# Nanobody substitutions against a Sel1 repeat-containing protein

A lone phenylalanine is the only aromatic residue in a mostly helical site on the target, a Sel1 repeat-containing protein. Aliphatic, amide and charged side chains make up the rest.

Target sequence: MNRTGRTLALGCLLLLHPLLANAGGNSLLIPAVGRCTLNTQPDNLPAALSACQQAAQGGDAQAQYELGQFYYDGKSTPRDLTQALNYFEQASLQGHAQAQYQLGLMFFRGEGVQANNIQAYIVLKMAAVNGSEDALDQADEVSGQMKKEDLEVATQVLGQIFRKYLLELQTAEGRTPFAPFPDSAKP

Starting nanobody: EVQLLESGGGEVQPGGSLRLSCAASGFTGGIPSMSWYRQAPGKQREWVSTILADGTTVYAESVKGRFTISRDNAKNTLYLQMSSLRAEDTAVYYCAKPRRPANVSFSENDYDYWGQGTLVTVKP

Predicted complex (target, then binder):
């Protein structure tokens, strides 16, 4: 059971809490922060959607995840798997565990993207490290359908990601482990 | 427009070495994840190696320990250093850019830009 990445991710999130300036501090005291809540009345939905889009554009991982779910389930808007994938990927690059879990499922099922068991496995393992309880069992299911060569490739990628993350922790940089390709993590 | 131009192919004796280059242009920003593929005559194109945006490298089992992928961001050039070459390495080698820059992909259908290829022939 790998708990090292979980602890490091929690530490990184605590060190980064001042960078959530778009939330404006204590969310319990800011009714406008609750505007990025897409489970809302139909006549408030356009305002809530605009608030979530602005927060997501500003880098808010929870808003990105919420928008991903919004387009994925198709309940309040026509289902848009391309938008869902893009938002889940943005949140996943920031270490958002549930977004990583959903992105992994989309790769496994070929939803909005061609099915890719290697990518599904990698992202699900990262989701588990970042605290998704369901991701570990789902990763095991995916690995059971993978060719040996594909699993070895995925293991190469994960090993290098975890070594890099542990090295960063030793230098106290405080970054979270996220999806394997962190272009947006280079400010 | 993205363009990928491979070079460095040629004939070599078994056990020899070659270095392939892939000059990349038309990207906005730095070079994203990049891959090498190869296609032997009459066979399907197969994945060889990938270098990710963060520098992580991944290899097919058939080339691991013999091939090294690398990148020079200043020259926008991808390299494949091939050593201990064997007859089964004879193929046209392609560099490719994945459609999704942040993703690891090993299916050729996930790539939207391909070079025209460079031929490597390892004599029997």
């Amino acid at each position: 059971m790998n708990r090292t990445g979980r602890t490091l991710a929690l530490g990184c999130l605590l060190l980064l809490h001042p960078l959530l300036a778009n939330a404006g501090g204590n969310s319990l005291l800011i009714p406008a922060v609750g505007r990025c809540t897409l489970n809302t009345q139909p006549d408030n939905l356009p305002a809530a959607l605009s608030a979530c889009q602005q927060a997501a554009q500003g880098g808010d991982a929870q808003a990105q995840y919420e928008l991903g779910q919004f387009y994925y389930d198709g309940k309040s808007t026509p289902r848009d798997l391309t938008q869902a994938l893009n938002y889940f990927e943005q949140a996943s690059l920031q270490g958002h565990a549930q977004a990583q879990y959903q992105l992994g499922l989309m790769f496994f099922r070929g939803e909005g993207v061609q099915a890719n068991n290697i990518q599904a496995y990698i992202v699900l393992k990262m989701a588990a490290v970042n605290g998704s309880e369901d991701a570990l069992d789902q990763a095991d299911e995916v690995s059971g359908q993978m060719k040996k060569e594909d699993l070895e490739v995925a293991t190469q990628v994960l090993g290098q990601i975890f070594r890099k993350y542990l090295l960063e922790l030793q230098t106290a940089e405080g970054r979270t482990p996220f999806a394997p390709f962190p272009d947006s993590a280079k400010p | 427009e993205v363009q990928l131009l491979e070079s460095g192919g040629g004939e070599v004796q078994p056990g020899g070495s070659l270095r392939l280059s892939c000059a990349a242009s038309g990207f906005t920003g730095g070079i994203p994840s990049m891959s090498w593929y190869r296609q032997a005559p009459g066979k399907q194109r197969e994945w060889v190696s990938t270098i990710l945006a963060d520098g992580t490298t991944v290899y097919a089992e058939s080339v691991k320990g013999r091939f090294t992928i690398s990148r020079d961001n200043a020259k926008n050039t991808l390299y494949l250093q091939m050593s201990s070459l064997r007859a089964e390495d004879t193929a046209v080698y392609y560099c490719a850019k994945p459609r999704r820059p942040a993703n690891v992909s090993f299916s050729e259908n996930d790539y939207d830009y391909w070079g025209q290829g460079t031929l490597v022939t390892v004599k029997p």

All structures and outcomes here are computed, and none has been tested by experiment. Each mutant is made from the baseline, the best design so far, and compared with it. Target residues are marked as such, like that phenylalanine, target F107; all others belong to the nanobody.

## 1. T56I and N109E

Problem: What happens with T56I in CDR2 and N109E in CDR3?

Solution: The pair is expected to help and becomes the baseline. The starting nanobody has no reliable placement on the target, whereas this mutant settles with I56 against target Q160 and E109 against target Q114. Isoleucine may offer a better packing surface than threonine, but the two contributions cannot be separated.

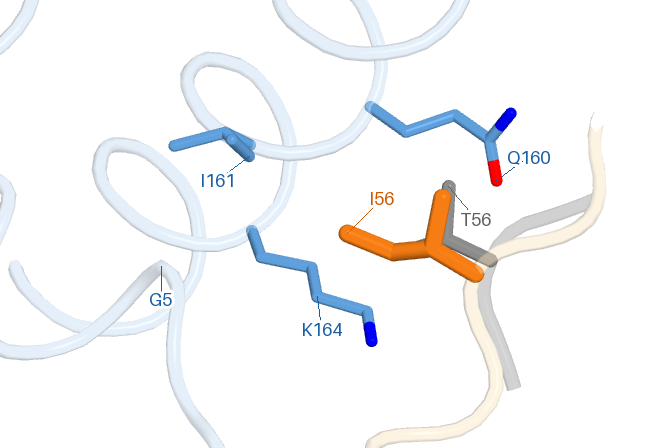
T56I, with the old side chain in gray, the new one in orange, and target Q160, I161 and K164 in blue. Here and below, any dashes link polar atoms that lie close in one sampled model; the description keeps to bonds found in a majority of the models.

## 2. V104T and E109W

Problem: How do V104T and E109W, both in CDR3, fare together?

Solution: They rank far worse. In the baseline, V104 nestles against target I118, Q119 and I122, its backbone hydrogen-bonding to target N116 and Q119. The mutant cannot be placed reliably. A hydroxyl may be unwelcome among those isoleucines, or tryptophan may be too bulky beside target Q114.

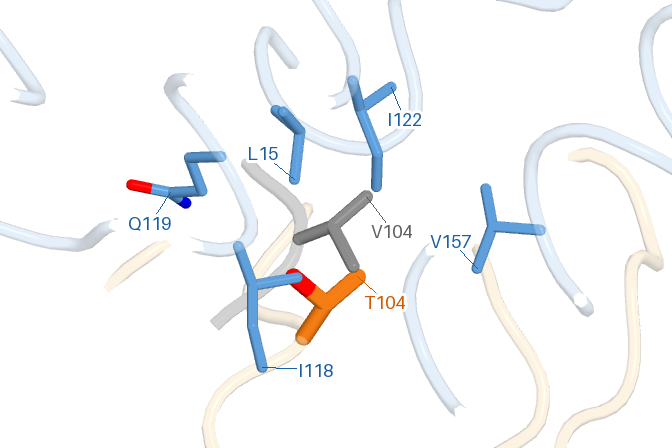
V104T with target I118, Q119, I122 and V157.

## 3. D54S

Problem: What does D54S, which removes a negative charge from CDR2, do?

Solution: It is predicted to be harmful. D54 hydrogen-bonds to target K164 through the backbone, and with serine the binding mode becomes uncertain. Serine has the same backbone atoms, so this contact does not explain the loss.

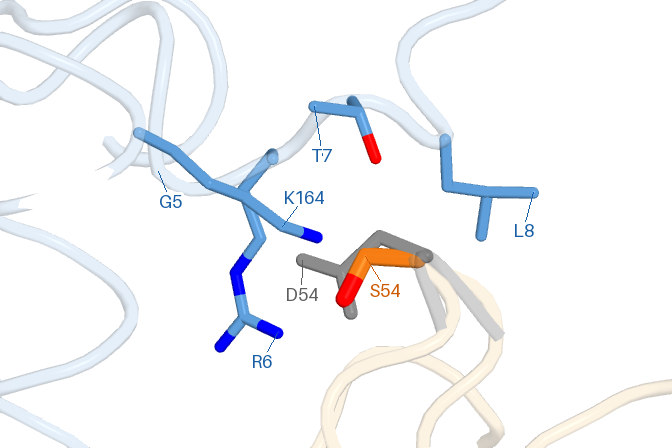
D54S, laid onto the baseline pose, with target R6, T7 and K164.

## 4. I56L and E109S

Problem: What follows from pairing I56L in CDR2 with E109S in CDR3?

Solution: This mutant is predicted to bind much more weakly. The baseline's contacts, I56 with target Q160 and E109 with target Q114, give way to an ill-defined complex. Leucine branches differently and serine has less reach, so either could spoil the fit.

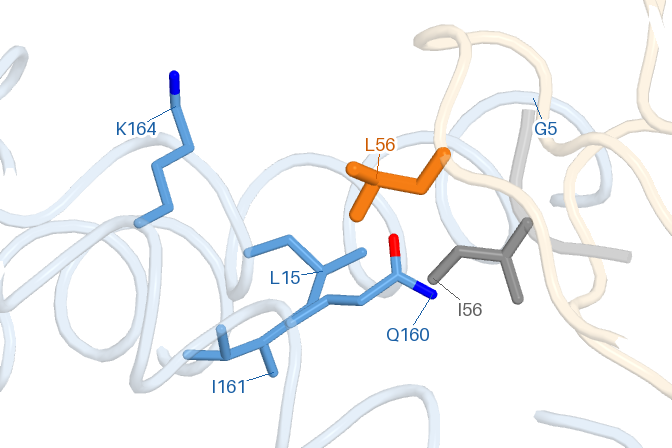
I56L beside target Q160, I161 and K164.

## 5. D110S

Problem: Does D110S, trading an acid for a small hydroxyl side chain in CDR3, matter?

Solution: It is expected to hurt badly. D110 only grazes target Q114 and N116, yet the mutant has no dependable pose. Such faint contacts do not account for so large a drop.

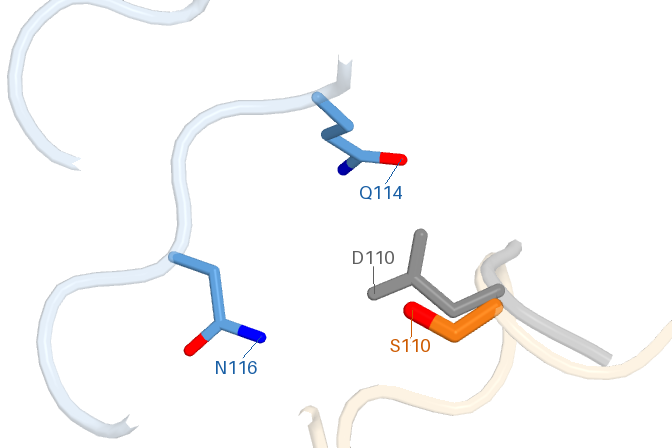
D110S, superimposed on the baseline pose, with target Q114 and N116.

## 6. V58I

Problem: V58I adds one carbon in CDR2. How does it compare?

Solution: It is inferior by the score. V58 lies against target V153 and Q156 on a helix, while the isoleucine version finds no convincing placement. The space may already be filled by valine.

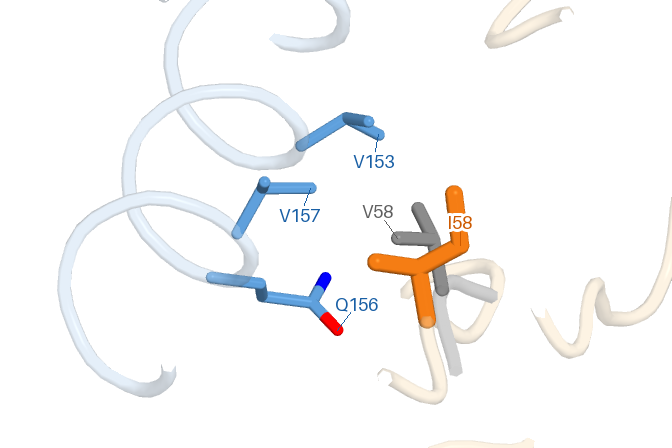
V58I with target V153, Q156 and V157.

## 7. I56T and V104F

Problem: What if I56T restores the original CDR2 residue while V104F puts a ring into CDR3?

Solution: The combination is predicted to be very harmful. Isoleucine no longer sits against target Q160, nor valine against target I118, Q119 and I122, and no trustworthy arrangement emerges. Phenylalanine may overfill the valine's niche, though threonine's smaller nonpolar surface could also be responsible.

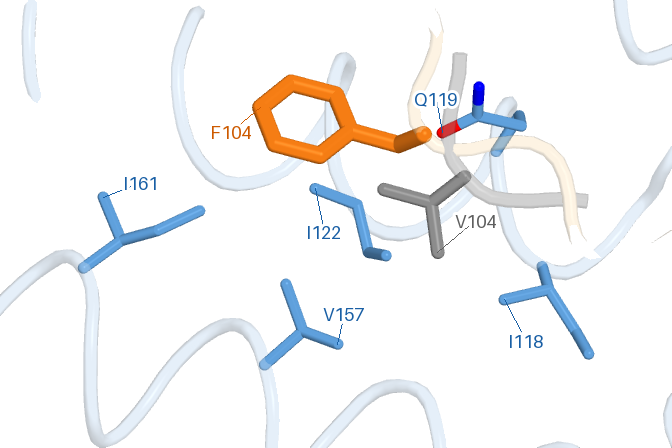
V104F among target I118, Q119, I122, V157 and I161.

## 8. V58I and R100N

Problem: How does V58I in CDR2 behave alongside R100N in CDR3?

Solution: The mutant ranks worse. In the baseline, V58 meets target V153 and Q156, and R100 forms a salt bridge with target E89; the mutant's position is unresolved. Neutral asparagine cannot make that bridge, but V58I is unfavorable alone, so the share due to R100N is unclear here.

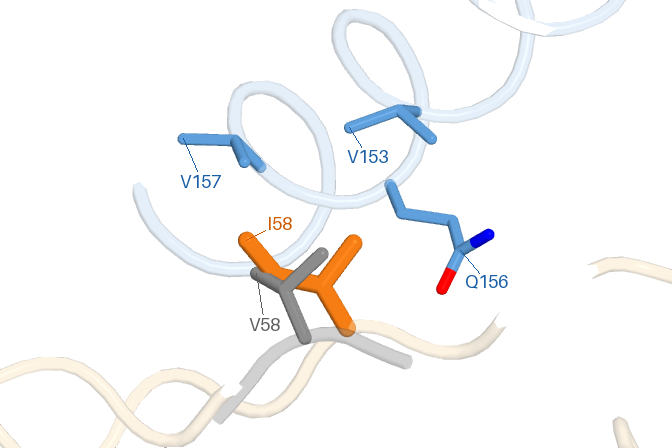
V58I in the double mutant, near target V153, Q156 and V157.

## 9. A102L and D110S

Problem: What is the effect of combining A102L with D110S in CDR3?

Solution: Together they are predicted to be harmless, and the baseline stays. Where A102 only brushes target Q119, L102 rests on target L93 and makes a backbone hydrogen bond to target Q119. P101 gains contact with target E89, while S110 has no lasting partner. Since D110S alone ranks far worse, leucine appears to compensate, perhaps by anchoring the loop on a nonpolar spot.

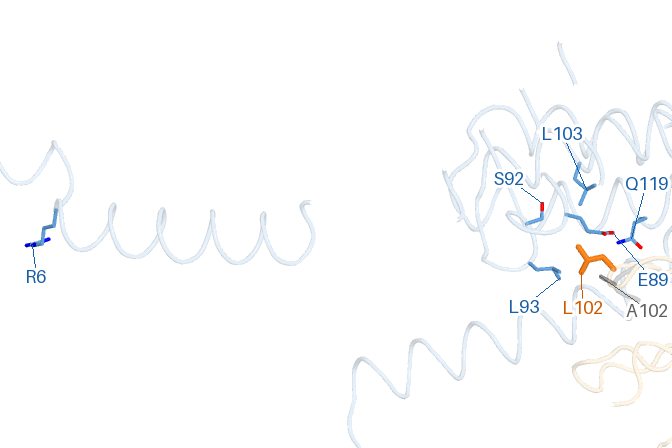
A102L with target E89, L93 and Q119.

## 10. R100V

Problem: What happens when R100V places a short, nonpolar side chain in CDR3?

Solution: Weaker binding is predicted. The salt bridge from R100 to target E89 is gone, and the model no longer settles on a pose. Valine presumably lacks both the reach and the charge this position needs.

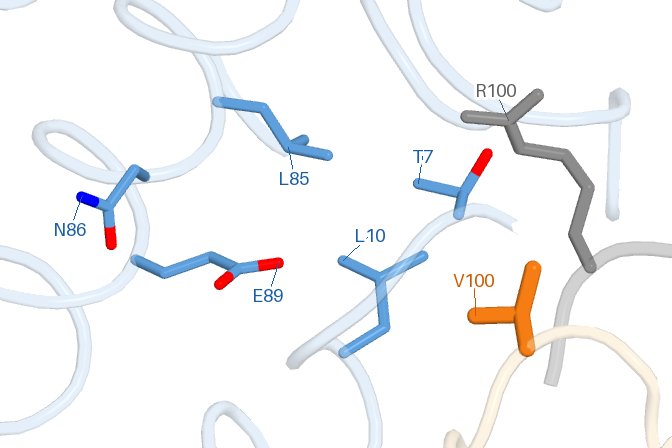
R100V near target L85, N86 and E89.

## 11. D54Q and A102P

Problem: Where does a mutant with D54Q in CDR2 and A102P in CDR3 rank?

Solution: It ranks far worse. Its placement is too uncertain to show either the backbone bond from position 54 to target K164 or the light contact from position 102 to target Q119. Proline restricts the backbone and lacks an amide hydrogen, so it may distort CDR3, but this pair does not isolate it.

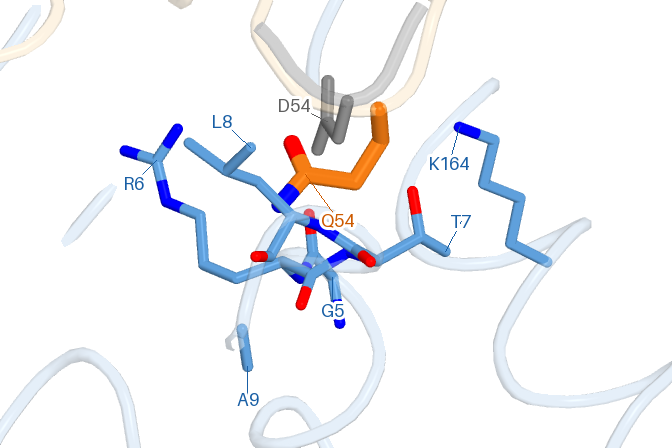
D54Q, overlaid on the baseline pose, with target R6, T7, L8 and K164.

## 12. R100N

Problem: What does the CDR3 substitution R100N do by itself?

Solution: It is expected to hurt. N100 makes no persistent contact in place of arginine's salt bridge to target E89, and the nanobody shifts. With polar and nonpolar replacements both falling short, the long, positively charged side chain seems to be what counts.

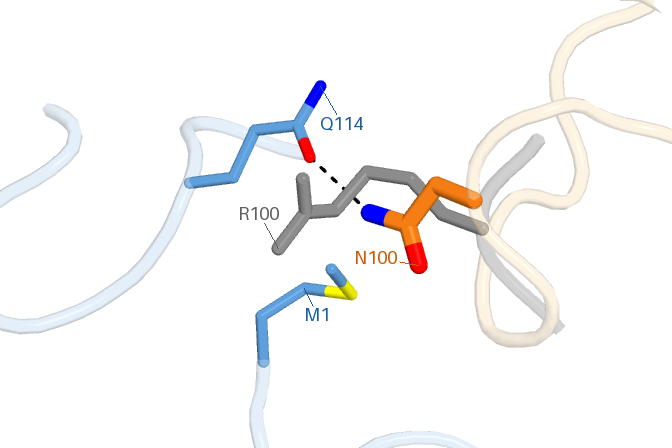
R100N, with the old binder laid onto the new pose, and target M1 and Q114.

## 13. A102H and N103I

Problem: How do the adjacent CDR3 substitutions A102H and N103I perform?

Solution: The mutant is superior by the score, and both substitutions are carried forward. As the pose shifts, H102 leans on target L93, whereas alanine only skimmed target Q119. I103, like the asparagine before it, lightly touches target F107, N116 and Q119. The added packing is a plausible cause, though neither substitution is tested alone.

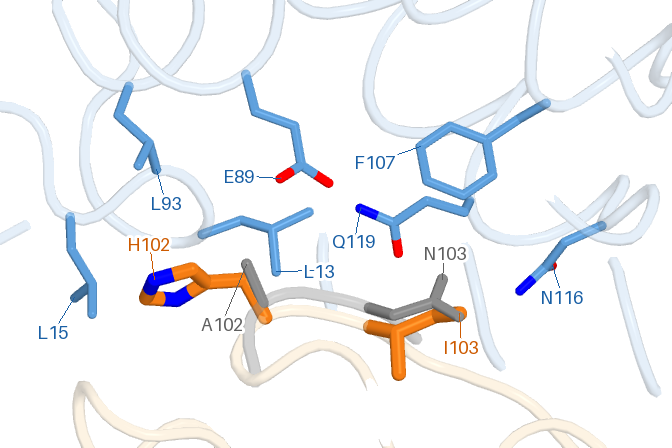
A102H and N103I with target L93, F107, N116 and Q119.

## 14. Y59T and H102N

Problem: What comes of removing two rings, through Y59T in CDR2 and H102N in CDR3?

Solution: Predicted binding is about the same, so the baseline is kept. The backbone hydrogen bond from Y59 to target Q156 fades to a slight contact with threonine. N102 exchanges histidine's packing against target L93 for a backbone hydrogen bond to target Q119. These changes may offset each other, or each may matter little.

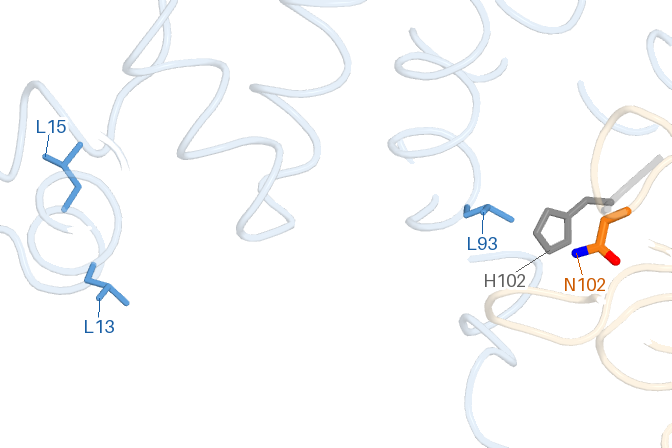
H102N beside target L13, L15 and L93.

## 15. F106R

Problem: F106R replaces an aromatic ring in CDR3 with a positive charge. What is the result?

Solution: The mutant is predicted to bind far more tightly and becomes the baseline. F106 lies against target I118, D150 and V153. Arginine gives up target I118, keeps target V153 and forms a salt bridge with target D150, while V104 gains contact with target V157. Arginine probably suits this mixed surface because its stem can pack while its tip pairs with the acid.

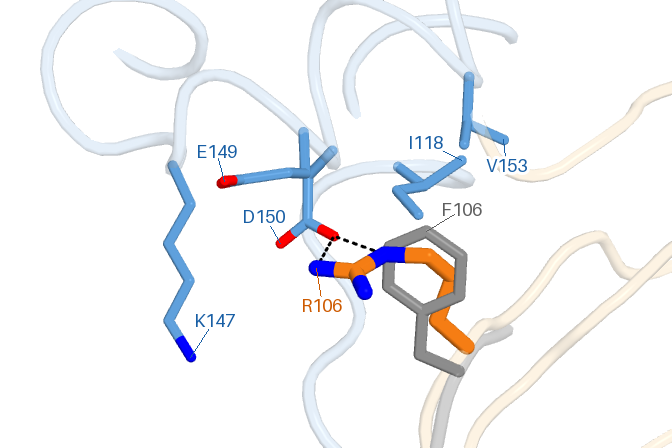
F106R with target I118, K147, E149, D150 and V153.

## 16. D54Q

Problem: How does D54Q in CDR2 fare on its own?

Solution: It is predicted to be harmless, leaving the baseline in place. Q54 retains aspartate's backbone hydrogen bond to target K164, although I56 loses its packing against that lysine. A negative charge thus seems unnecessary at position 54. This points toward proline as the trouble in mutant 11, though the baseline has since changed.

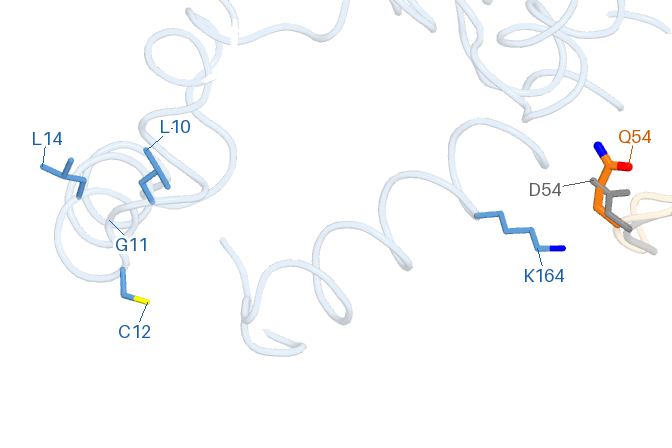
D54Q near target L10, L14 and K164.

## The best design

Mutant 15 is the best overall and ranks far better than the start. It carries T56I, A102H, N103I, F106R and N109E, and its interface is modelled with confidence.

Final sequence: EVQLLESGGGEVQPGGSLRLSCAASGFTGGIPSMSWYRQAPGKQREWVSTILADGITVYAESVKGRFTISRDNAKNTLYLQMSSLRAEDTAVYYCAKPRRPHIVSRSEEDYDYWGQGTLVTVKP

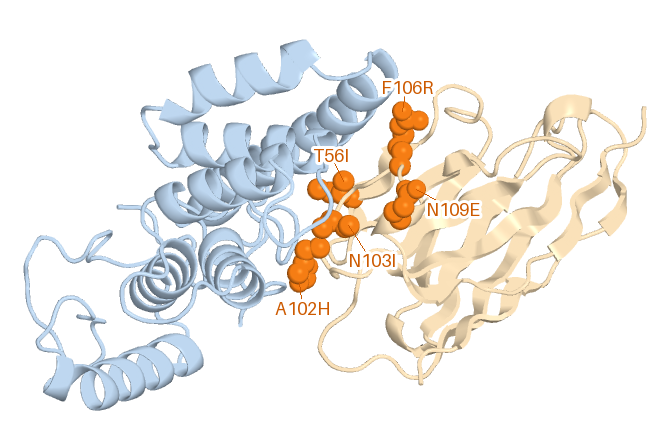
The final complex, with the target in pale blue, the nanobody in pale orange and side chains that differ from the start as orange spheres.

## What this target wants from a binder

The predictions favor a CDR3 with a compact nonpolar center between two arginines. R100 pairs with target E89, hydrogen-bonds to target N86 and rests on target L85, while R106 pairs with target D150. Between them, V104 fits against target I118, I122 and V157, its backbone bonded to target N116 and Q119. In the final model, H102 reaches target L93 and I103 meets target F107, although position 102 appears to accept several side chains.

Along the target helix spanning V153 to K164, the models favor beta-branched nonpolar residues, I56 and V58, joined by framework W47. Positions 54, 57 and 59 add backbone hydrogen bonds to target K164, Q160 and Q156, respectively.

The predictions argue against replacing R100, enlarging V58, or introducing serine alone at 54 or 110. Threonine or phenylalanine at 104, proline at 102, leucine or threonine at 56, and tryptophan or serine at 109 also look risky, though that evidence comes only from paired substitutions.